Designing an antibody against ribosomal silencing factor RsfS

A phenylalanine on a largely acidic helix was the landmark of this site on RsfS, the ribosomal silencing factor of Amylolactobacillus. The binder was an antibody Fv. All structures described here, and every rise or fall in binding, came from computation and were never checked by experiment.

Target sequence: MNSKDLLKLIVGAVDEKHGEEIIVYDMRGISILSDYVVITNGNSNRQAHAITENVSEKLKEVNYYDFNIEGNKDSNWLLIDAKEVLVNVFTDEAREFYGLEKLWSDAKEIPVAELVD

Starting antibody: VH: QVQLVQSGAEVKETGESLNISCKVSGNELNKRIFSWVRQMPGNGLEWMGRILASLSLINYRPSFQGHVTISADKSTSTAYLQWRSLKASDTAMYYCARDRSRYKKKYGNTDNIHIWGQGTMVTVSS VL: EIVMTQSPLTLPVTPGAPASISCRSSQSSLKIIIFKYTDWYLQKPGQSPQLLIYLLSNRASGVPDRFSGSGSGTDFTLKISRVEAEDVGVYYCMQDLPGEDFGQGTRLEIK

The predicted pose of the binder on its target:
């Protein structure tokens, strides 16, 4: 599975659980650590956890196990490190505080419409 | 409209403690990020730190960490800037400010309002 | 730690003339994190600072369209197409992540 197919699977899983304000950065040529960064939020810790869990389940369904999750059901920031794709799932307030979008503001944004059927 | 009303001017001596306040109208303190900014006499602006009271999250500029304490009281809708021991170099104007949204939202409202308090002049003599 | 360096420090301008203020960020040596966004503030004499431009090029509410912001990499610019007497004050650039700091300021003066 190439990194673009992995990205589509992940964004689809985020969208299925109603991730808000989904932003996808293309990091290729900017960072050697990952090809894509995904940022989204839920309206609560519970929704953020549900989004994260759905991404995990969709990855397992296609036999992709090379990922780690930082955080738990009470976290206001969860990280899914799927190697070529990094997924940040926040609560709304935590997203504003950490401001991660500014870290990659020079990266090209990929429209979500191109990634979801 | 959101208003930030700061405590009055202070005249202090070195070694004294100080707590200055920023009262935020409405329930905005619990919903928004607030910053403190220093302006030494004849000098430019210096960001000191920010607080998100609802999650008890605080960021300090490294040069201020350990010298000042940023805090908030949600019940009185008031943010605080505190010194345990003032130095003469703490003589400055201090502003609180309501931060704008840190990214441009596609579907929700992007909050582009950035409001400053009137300032609190702190004078520290030897 | 990010240092924002402004030039010029003092800018005398004839009324009606254009003005340009530059701001440079010190963060370019590591390619892992790249900020391209700046804010611009104006502090008029005896007043609190006010936001002019946010997130590189967006004008704050009530800011005239003669003000514009731009930039790329570590170099950012505020332009005023026609300076008016009310524009007198000190202009600051700022980046807010990480190690947030204002530039040292540019004093705009009418000559």

Antibody residues carry H: for the heavy chain or L: for the light, and target residues have no prefix. Numbering is sequential along each chain and follows no antibody scheme.

At the start, CDR-H1 and CDR-H2 surrounded that phenylalanine, F97, while CDR-H3 reached D92 and E96. The light chain met the following loop, from K102 to D106. Each step was compared with the baseline, the best design up to that point.

Step 1, H:S101L + H:R102W + L:F35T, was predicted to boost binding. The arginine had placed a positive charge near K102. Tryptophan removed that charge, lay against E96, G99, E101 and K102, and added hydrogen bonds to E96. H:L101 exchanged a hydrogen bond with E96 for packing, while L:T35 gave up contact with K102 and L103. Relief of repulsion plausibly helped, though no mutation was isolated. All three entered the baseline.

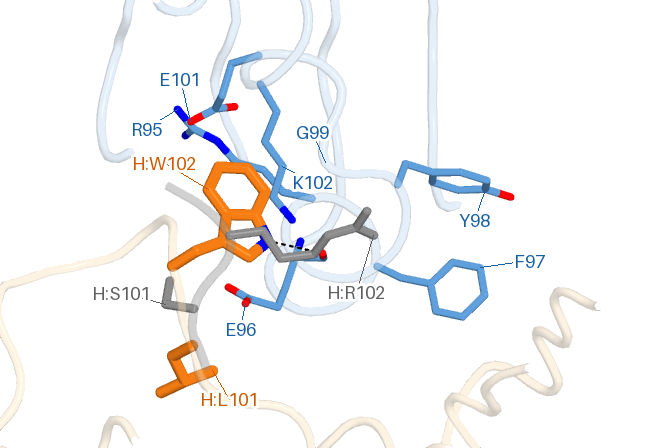
H:R102W and H:S101L near target E96, G99, E101 and K102, with old side chains gray, new ones orange and target residues blue. Only one of the repeated predictions is pictured each time, with dashes for its possible hydrogen bonds; a bond that most other predictions lack is treated as absent in the text.

Step 2, H:L55A + L:I33T + L:D96T, was strongly disfavored by the calculation. H:L55 had rested against N76, E93 and A94, L:D96 in CDR-L3 had formed a salt bridge with K102, and L:I33 had only grazed D106. Lost packing and charge pairing were possible causes, but the variant could not be reliably placed on the target.

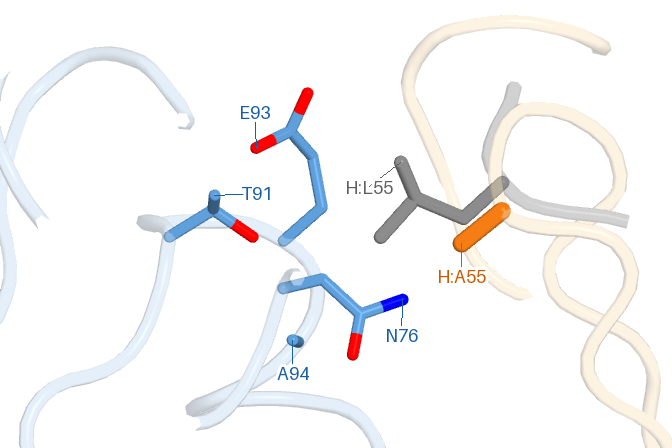
H:L55A beside target N76, T91, E93 and A94.

With H:W102N + L:Y37H + L:D96E in step 3, computed binding fell sharply. These mutations shrank the side chain over E96, changed the ring against K102 and S105, and lengthened the acid paired with K102. No trustworthy complex emerged to show which mattered.

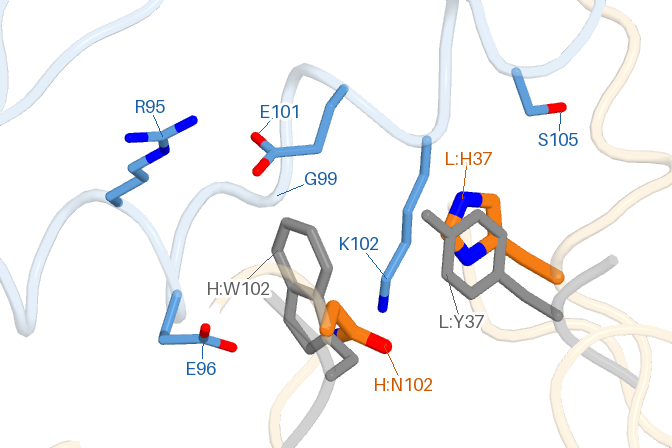
H:W102N and L:Y37H with target E96, K102 and S105.

Step 4 introduced L:I34S alone, and predicted binding was much stronger. The CDR-L1 isoleucine had leaned on L103, whereas serine hydrogen-bonded to S105 and the backbone of K102. Nearby, L:K31 gained contact with I30, and L:I32 with M27 and A107. Loops often leave backbone groups free to pair, so a small hydroxyl probably suited this spot better than a hydrocarbon. The serine was carried forward.

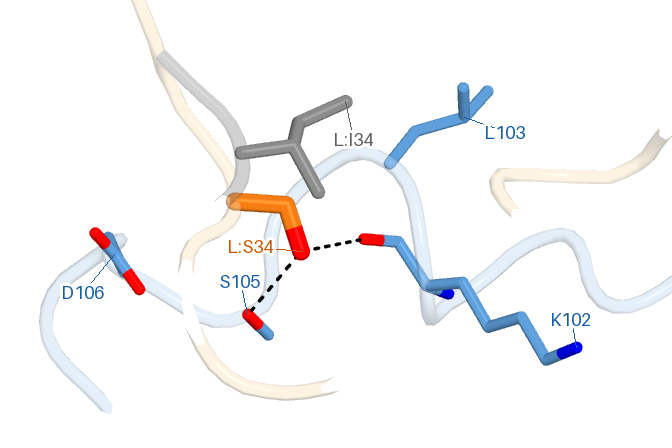
L:I34S next to target K102, L103, S105 and D106.

Step 5, H:L52M + H:W102E + H:Y103K, was predicted to diminish binding greatly. Methionine kept the contacts with E93 and F97. H:E102 formed a salt bridge with K102 but covered less of the target than tryptophan had. H:K103 paired with E101, yet lost the tyrosine's hydrogen bonds to N41 and R95 and brought like charge near R95. The new salt bridges apparently could not replace the aromatic contacts.

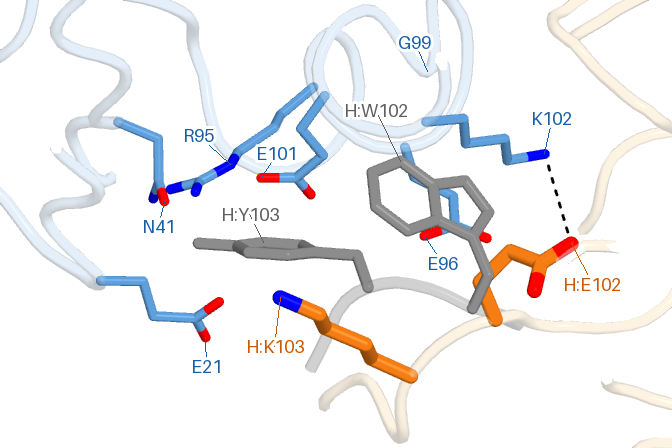
H:W102E and H:Y103K among target N41, R95, E96, E101 and K102.

In step 6, H:I33Q + H:K104Y + L:L97Q, computed binding went far down. H:Q33 kept F97 but lost E96, H:Y104 gave up salt bridges with E20 and D92, and L:Q97 no longer held against K102. H:W102 also lost much of its contact with E96, so the cost may have been spread widely.

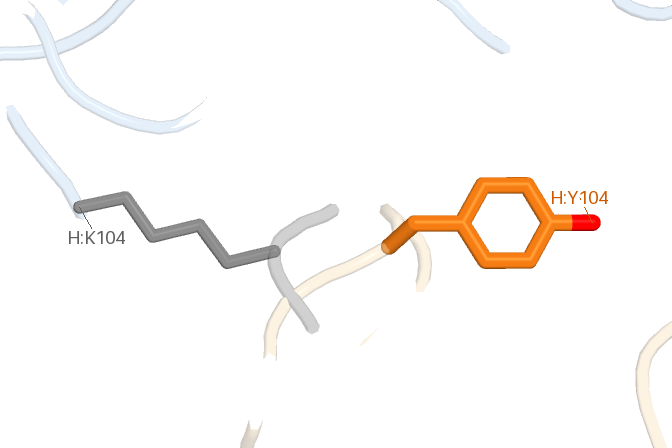
H:K104Y, with the old binder laid onto the new pose.

The calculation heavily disfavored step 7, H:L57V + H:W102N + L:S34N. The original residues had touched F97 and Y98, covered E96, and hydrogen-bonded to K102 and S105, respectively. The variant's placement was too uncertain to reveal what replaced those contacts.

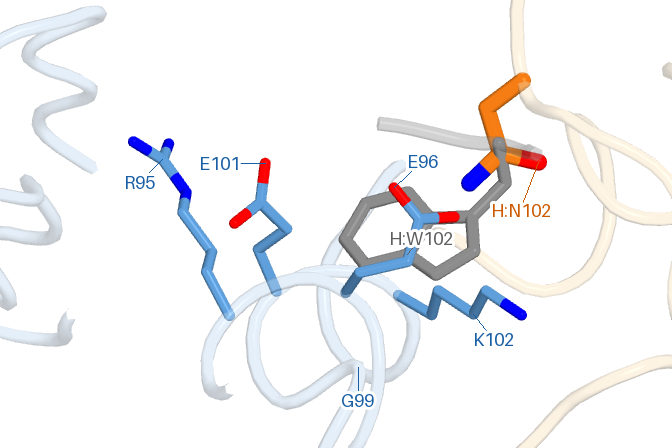
H:W102N overlaid on the earlier pose, near target R95, E96 and K102.

Step 8 combined H:K106L + H:H114E + L:I33V, and computed binding went up. H:K106 had no lasting partner in the baseline, whereas leucine settled against D92 and E96. Even acidic side chains offer methylene groups for packing, which may explain the gain. Position H:114 made no stable contact before or after, and L:V33 lost a backbone hydrogen bond to D106. The effects could not be separated, and all three mutations were kept.

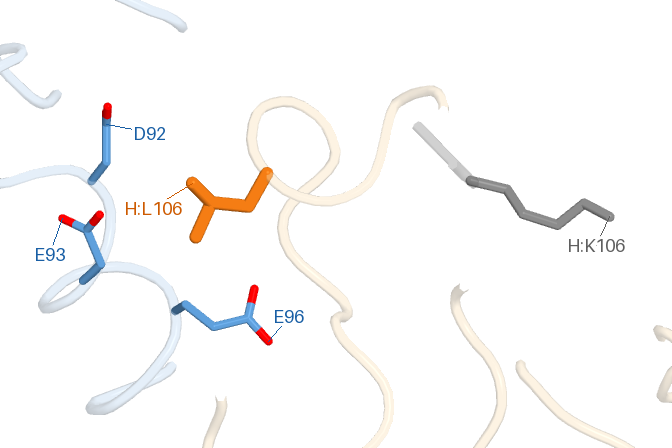
H:K106L near target D92, E93 and E96, with the old binder laid onto the new pose.

After H:L57F in step 9, predicted binding was much weaker. This CDR-H2 leucine had fitted against F97 and Y98. A larger, rigid ring may have crowded them, although there was no dependable structure to check.

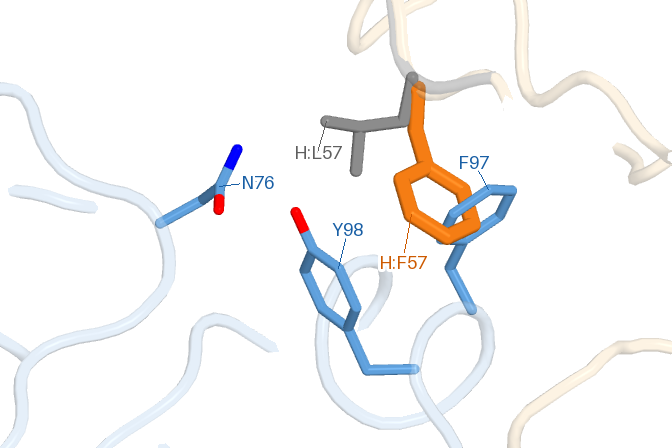
H:L57F overlaid on the earlier pose, beside target N76, F97 and Y98.

Step 10, H:W102T, sent computed binding steeply down. Of the tryptophan's broad contact between R95 and K102, threonine offered only hydrogen bonding to E96. The antibody shifted, and H:Y103 and H:L106 lost packing with N41 and D92, respectively. This single mutation suggested that the large ring both covered the target and positioned its neighbors.

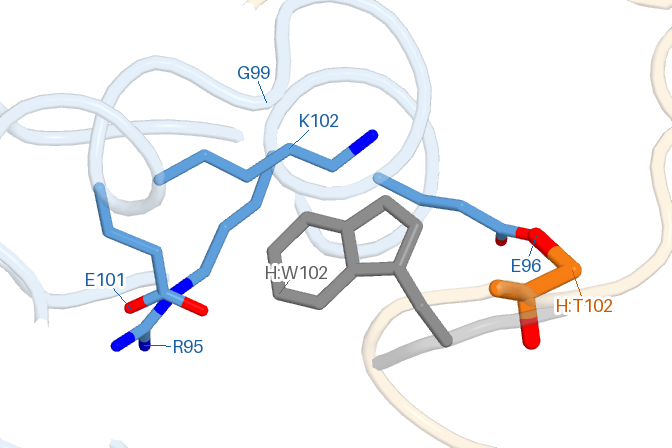
H:W102T with target R95, E96, G99, E101 and K102.

Step 11, H:L55W + H:L57Y + H:Y103R, was predicted to diminish binding severely. H:W55 kept E93 but lost N76 and A94, which H:Y57 picked up while leaving Y98. H:R103 made salt bridges with E21 and D92, but lost the hydrogen bonds to N41 and R95 and sat near the positive R95. As in step 5, extra charge pairs seemed insufficient compensation.

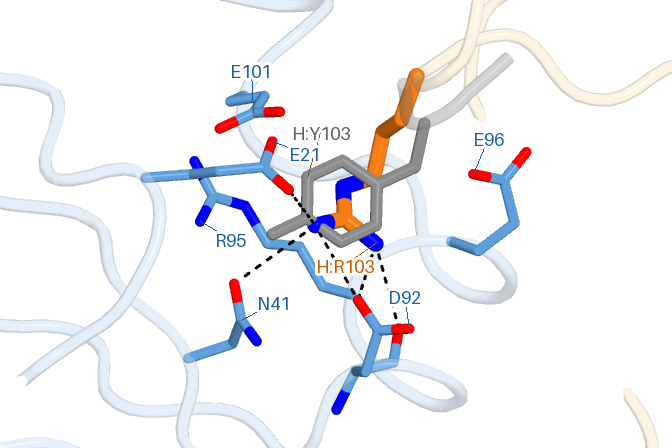
H:Y103R among target E21, N41, D92 and R95.

For step 12, H:I58K + H:W102H + L:V33S, predicted binding was far weaker. H:I58 and L:V33 had merely brushed F97 and D106, which made the loss of tryptophan the likeliest cause. The complex was too uncertain to confirm this.

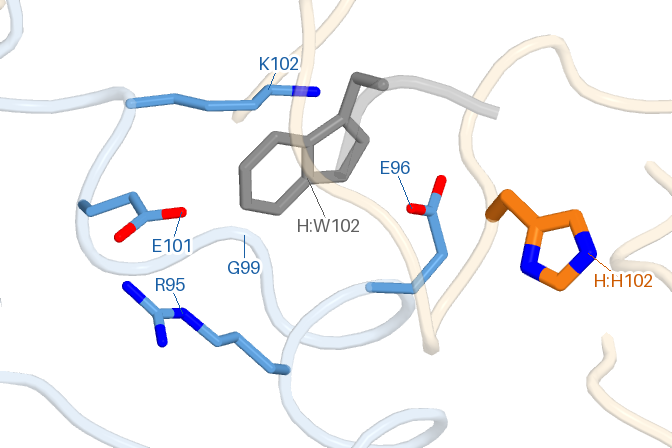
H:W102H overlaid on the earlier pose, near target E96, G99 and K102.

Step 13, H:L106I, was disfavored by a wide margin in the calculation. Leucine had lain against D92 and E96, and its isomer yielded no reliable binding geometry. Isoleucine branches next to the backbone and might have altered the shape of CDR-H3, but the contacts did not settle the question.

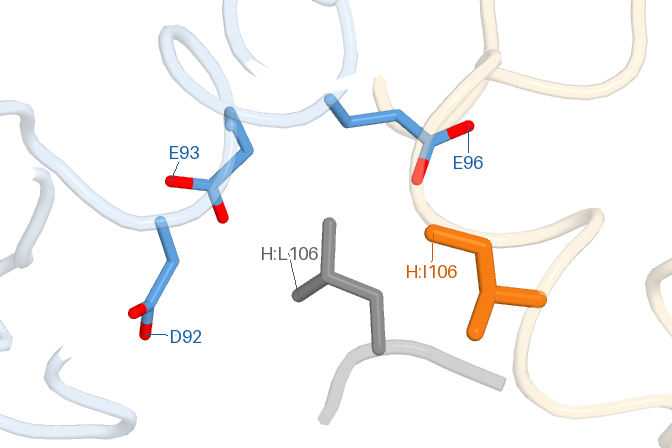
H:L106I overlaid on the earlier pose, beside target D92, E93 and E96.

With H:L101Q in step 14, computed binding went down. Both side chains rested against E96, so the contacts offered no explanation.

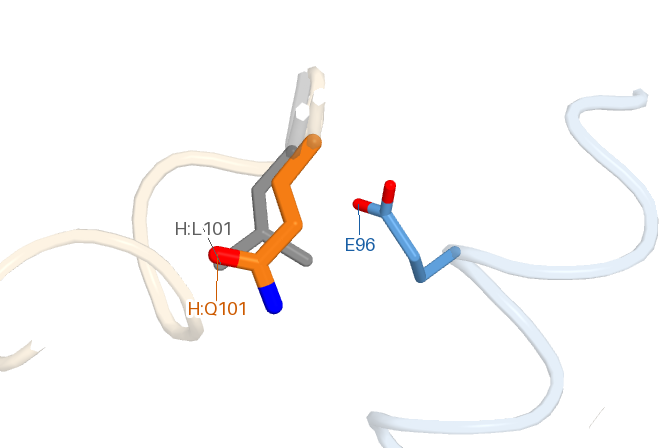
H:L101Q next to target E96.

Step 15, H:R100K, gave weaker predicted binding. Either residue only skimmed E96, and elsewhere L:K31 lost contact with I30. Since the charge was preserved, an indirect effect on loop positioning was possible.

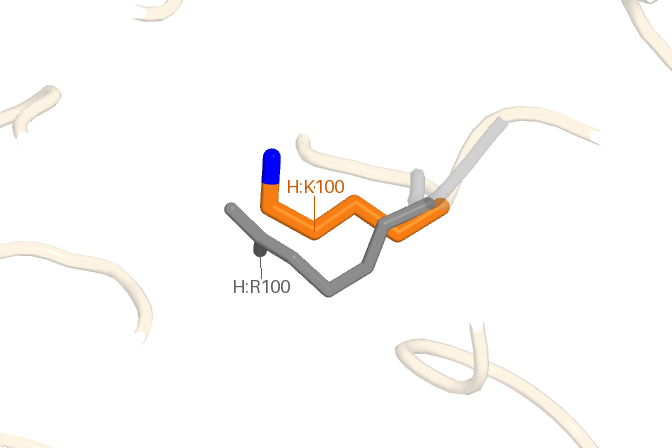
Close-up of H:R100K.

In step 16, H:L106H left computed binding essentially unchanged. Histidine stayed against D92 and hydrogen-bonded to both D92 and E96, while H:Y103 lost packing with E96. Polar contacts apparently substituted for nonpolar ones, and histidine, like leucine, has no branch next to the backbone. The baseline retained leucine.

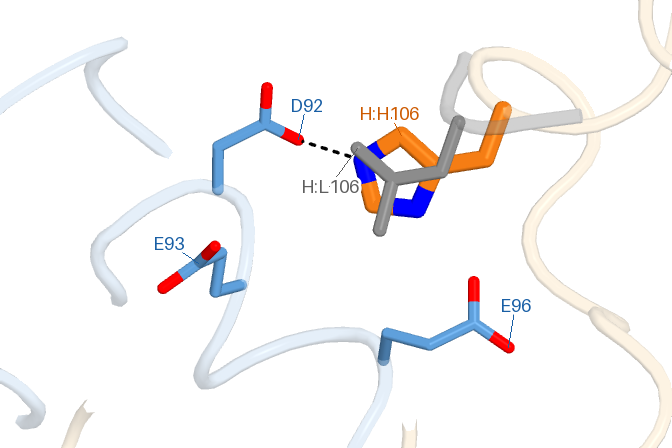
H:L106H with target D92, E93 and E96.

Step 17, H:I33L + H:I58H + L:T35L, was predicted to diminish binding substantially. Both heavy-chain positions kept their contacts, but L:L35 lost the threonine's hydrogen bonds to D106. H:Y103 also exchanged its hydrogen bonds with N41 and R95 for bonding to the D92 backbone. These losses may have outweighed the salt bridges that H:K104 regained with E20 and D92.

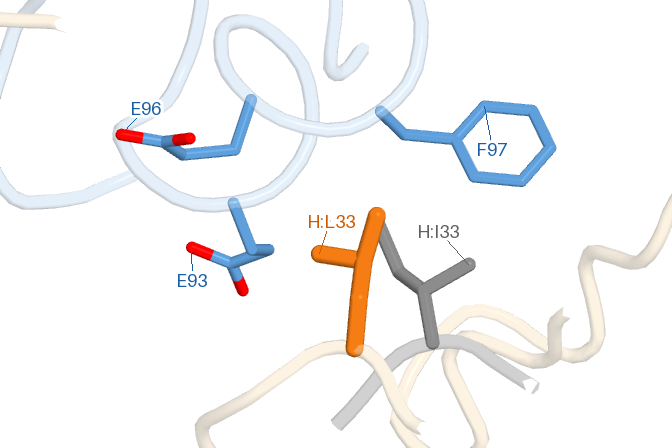
H:I33L beside target E93, E96 and F97.

The best design overall was the baseline from step 8, with far stronger predicted binding than the start. It carried H:S101L + H:R102W + H:K106L + H:H114E + L:I33V + L:I34S + L:F35T.

Final antibody: VH: QVQLVQSGAEVKETGESLNISCKVSGNELNKRIFSWVRQMPGNGLEWMGRILASLSLINYRPSFQGHVTISADKSTSTAYLQWRSLKASDTAMYYCARDRLWYKKLYGNTDNIEIWGQGTMVTVSS VL: EIVMTQSPLTLPVTPGAPASISCRSSQSSLKIVSTKYTDWYLQKPGQSPQLLIYLLSNRASGVPDRFSGSGSGTDFTLKISRVEAEDVGVYYCMQDLPGEDFGQGTRLEIK

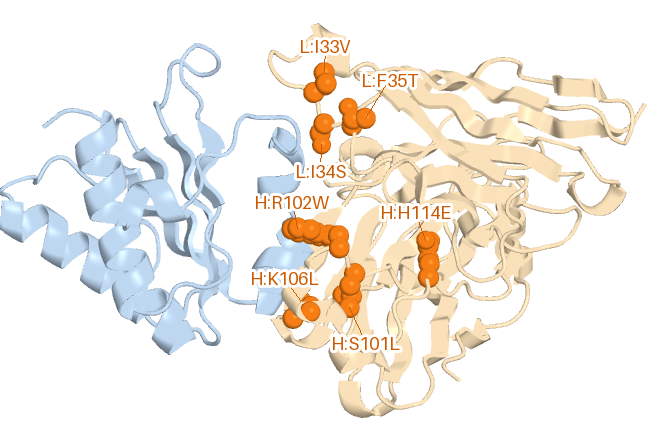
The whole final complex, with the target pale blue, the binder pale orange and side chains that differ from the start as orange spheres.

Against this target, the predictions favored aromatic residues in CDR-H3: tryptophan at H:102 over E96 through K102, and tyrosine at H:103 reaching N41 and R95. Leucine was preferred at H:101, and leucine or histidine at H:106. Around F97 and its neighbors, they favored keeping the aliphatic H:I33, H:L52, H:L55 and H:L57. Along the target loop, they favored small hydroxyl side chains at L:34 and L:35. Salt bridges from L:D96 to K102 and from H:K105 to E20 and D92 completed the modelled interface.

The clearest things to avoid, judged from single mutations, were threonine at H:102, phenylalanine at H:57, and isoleucine at H:106 or L:34, with smaller predicted costs for glutamine at H:101 and lysine at H:100. Combined mutations argued more tentatively against positive charge at H:102 or H:103, beside the target's own K102 and R95.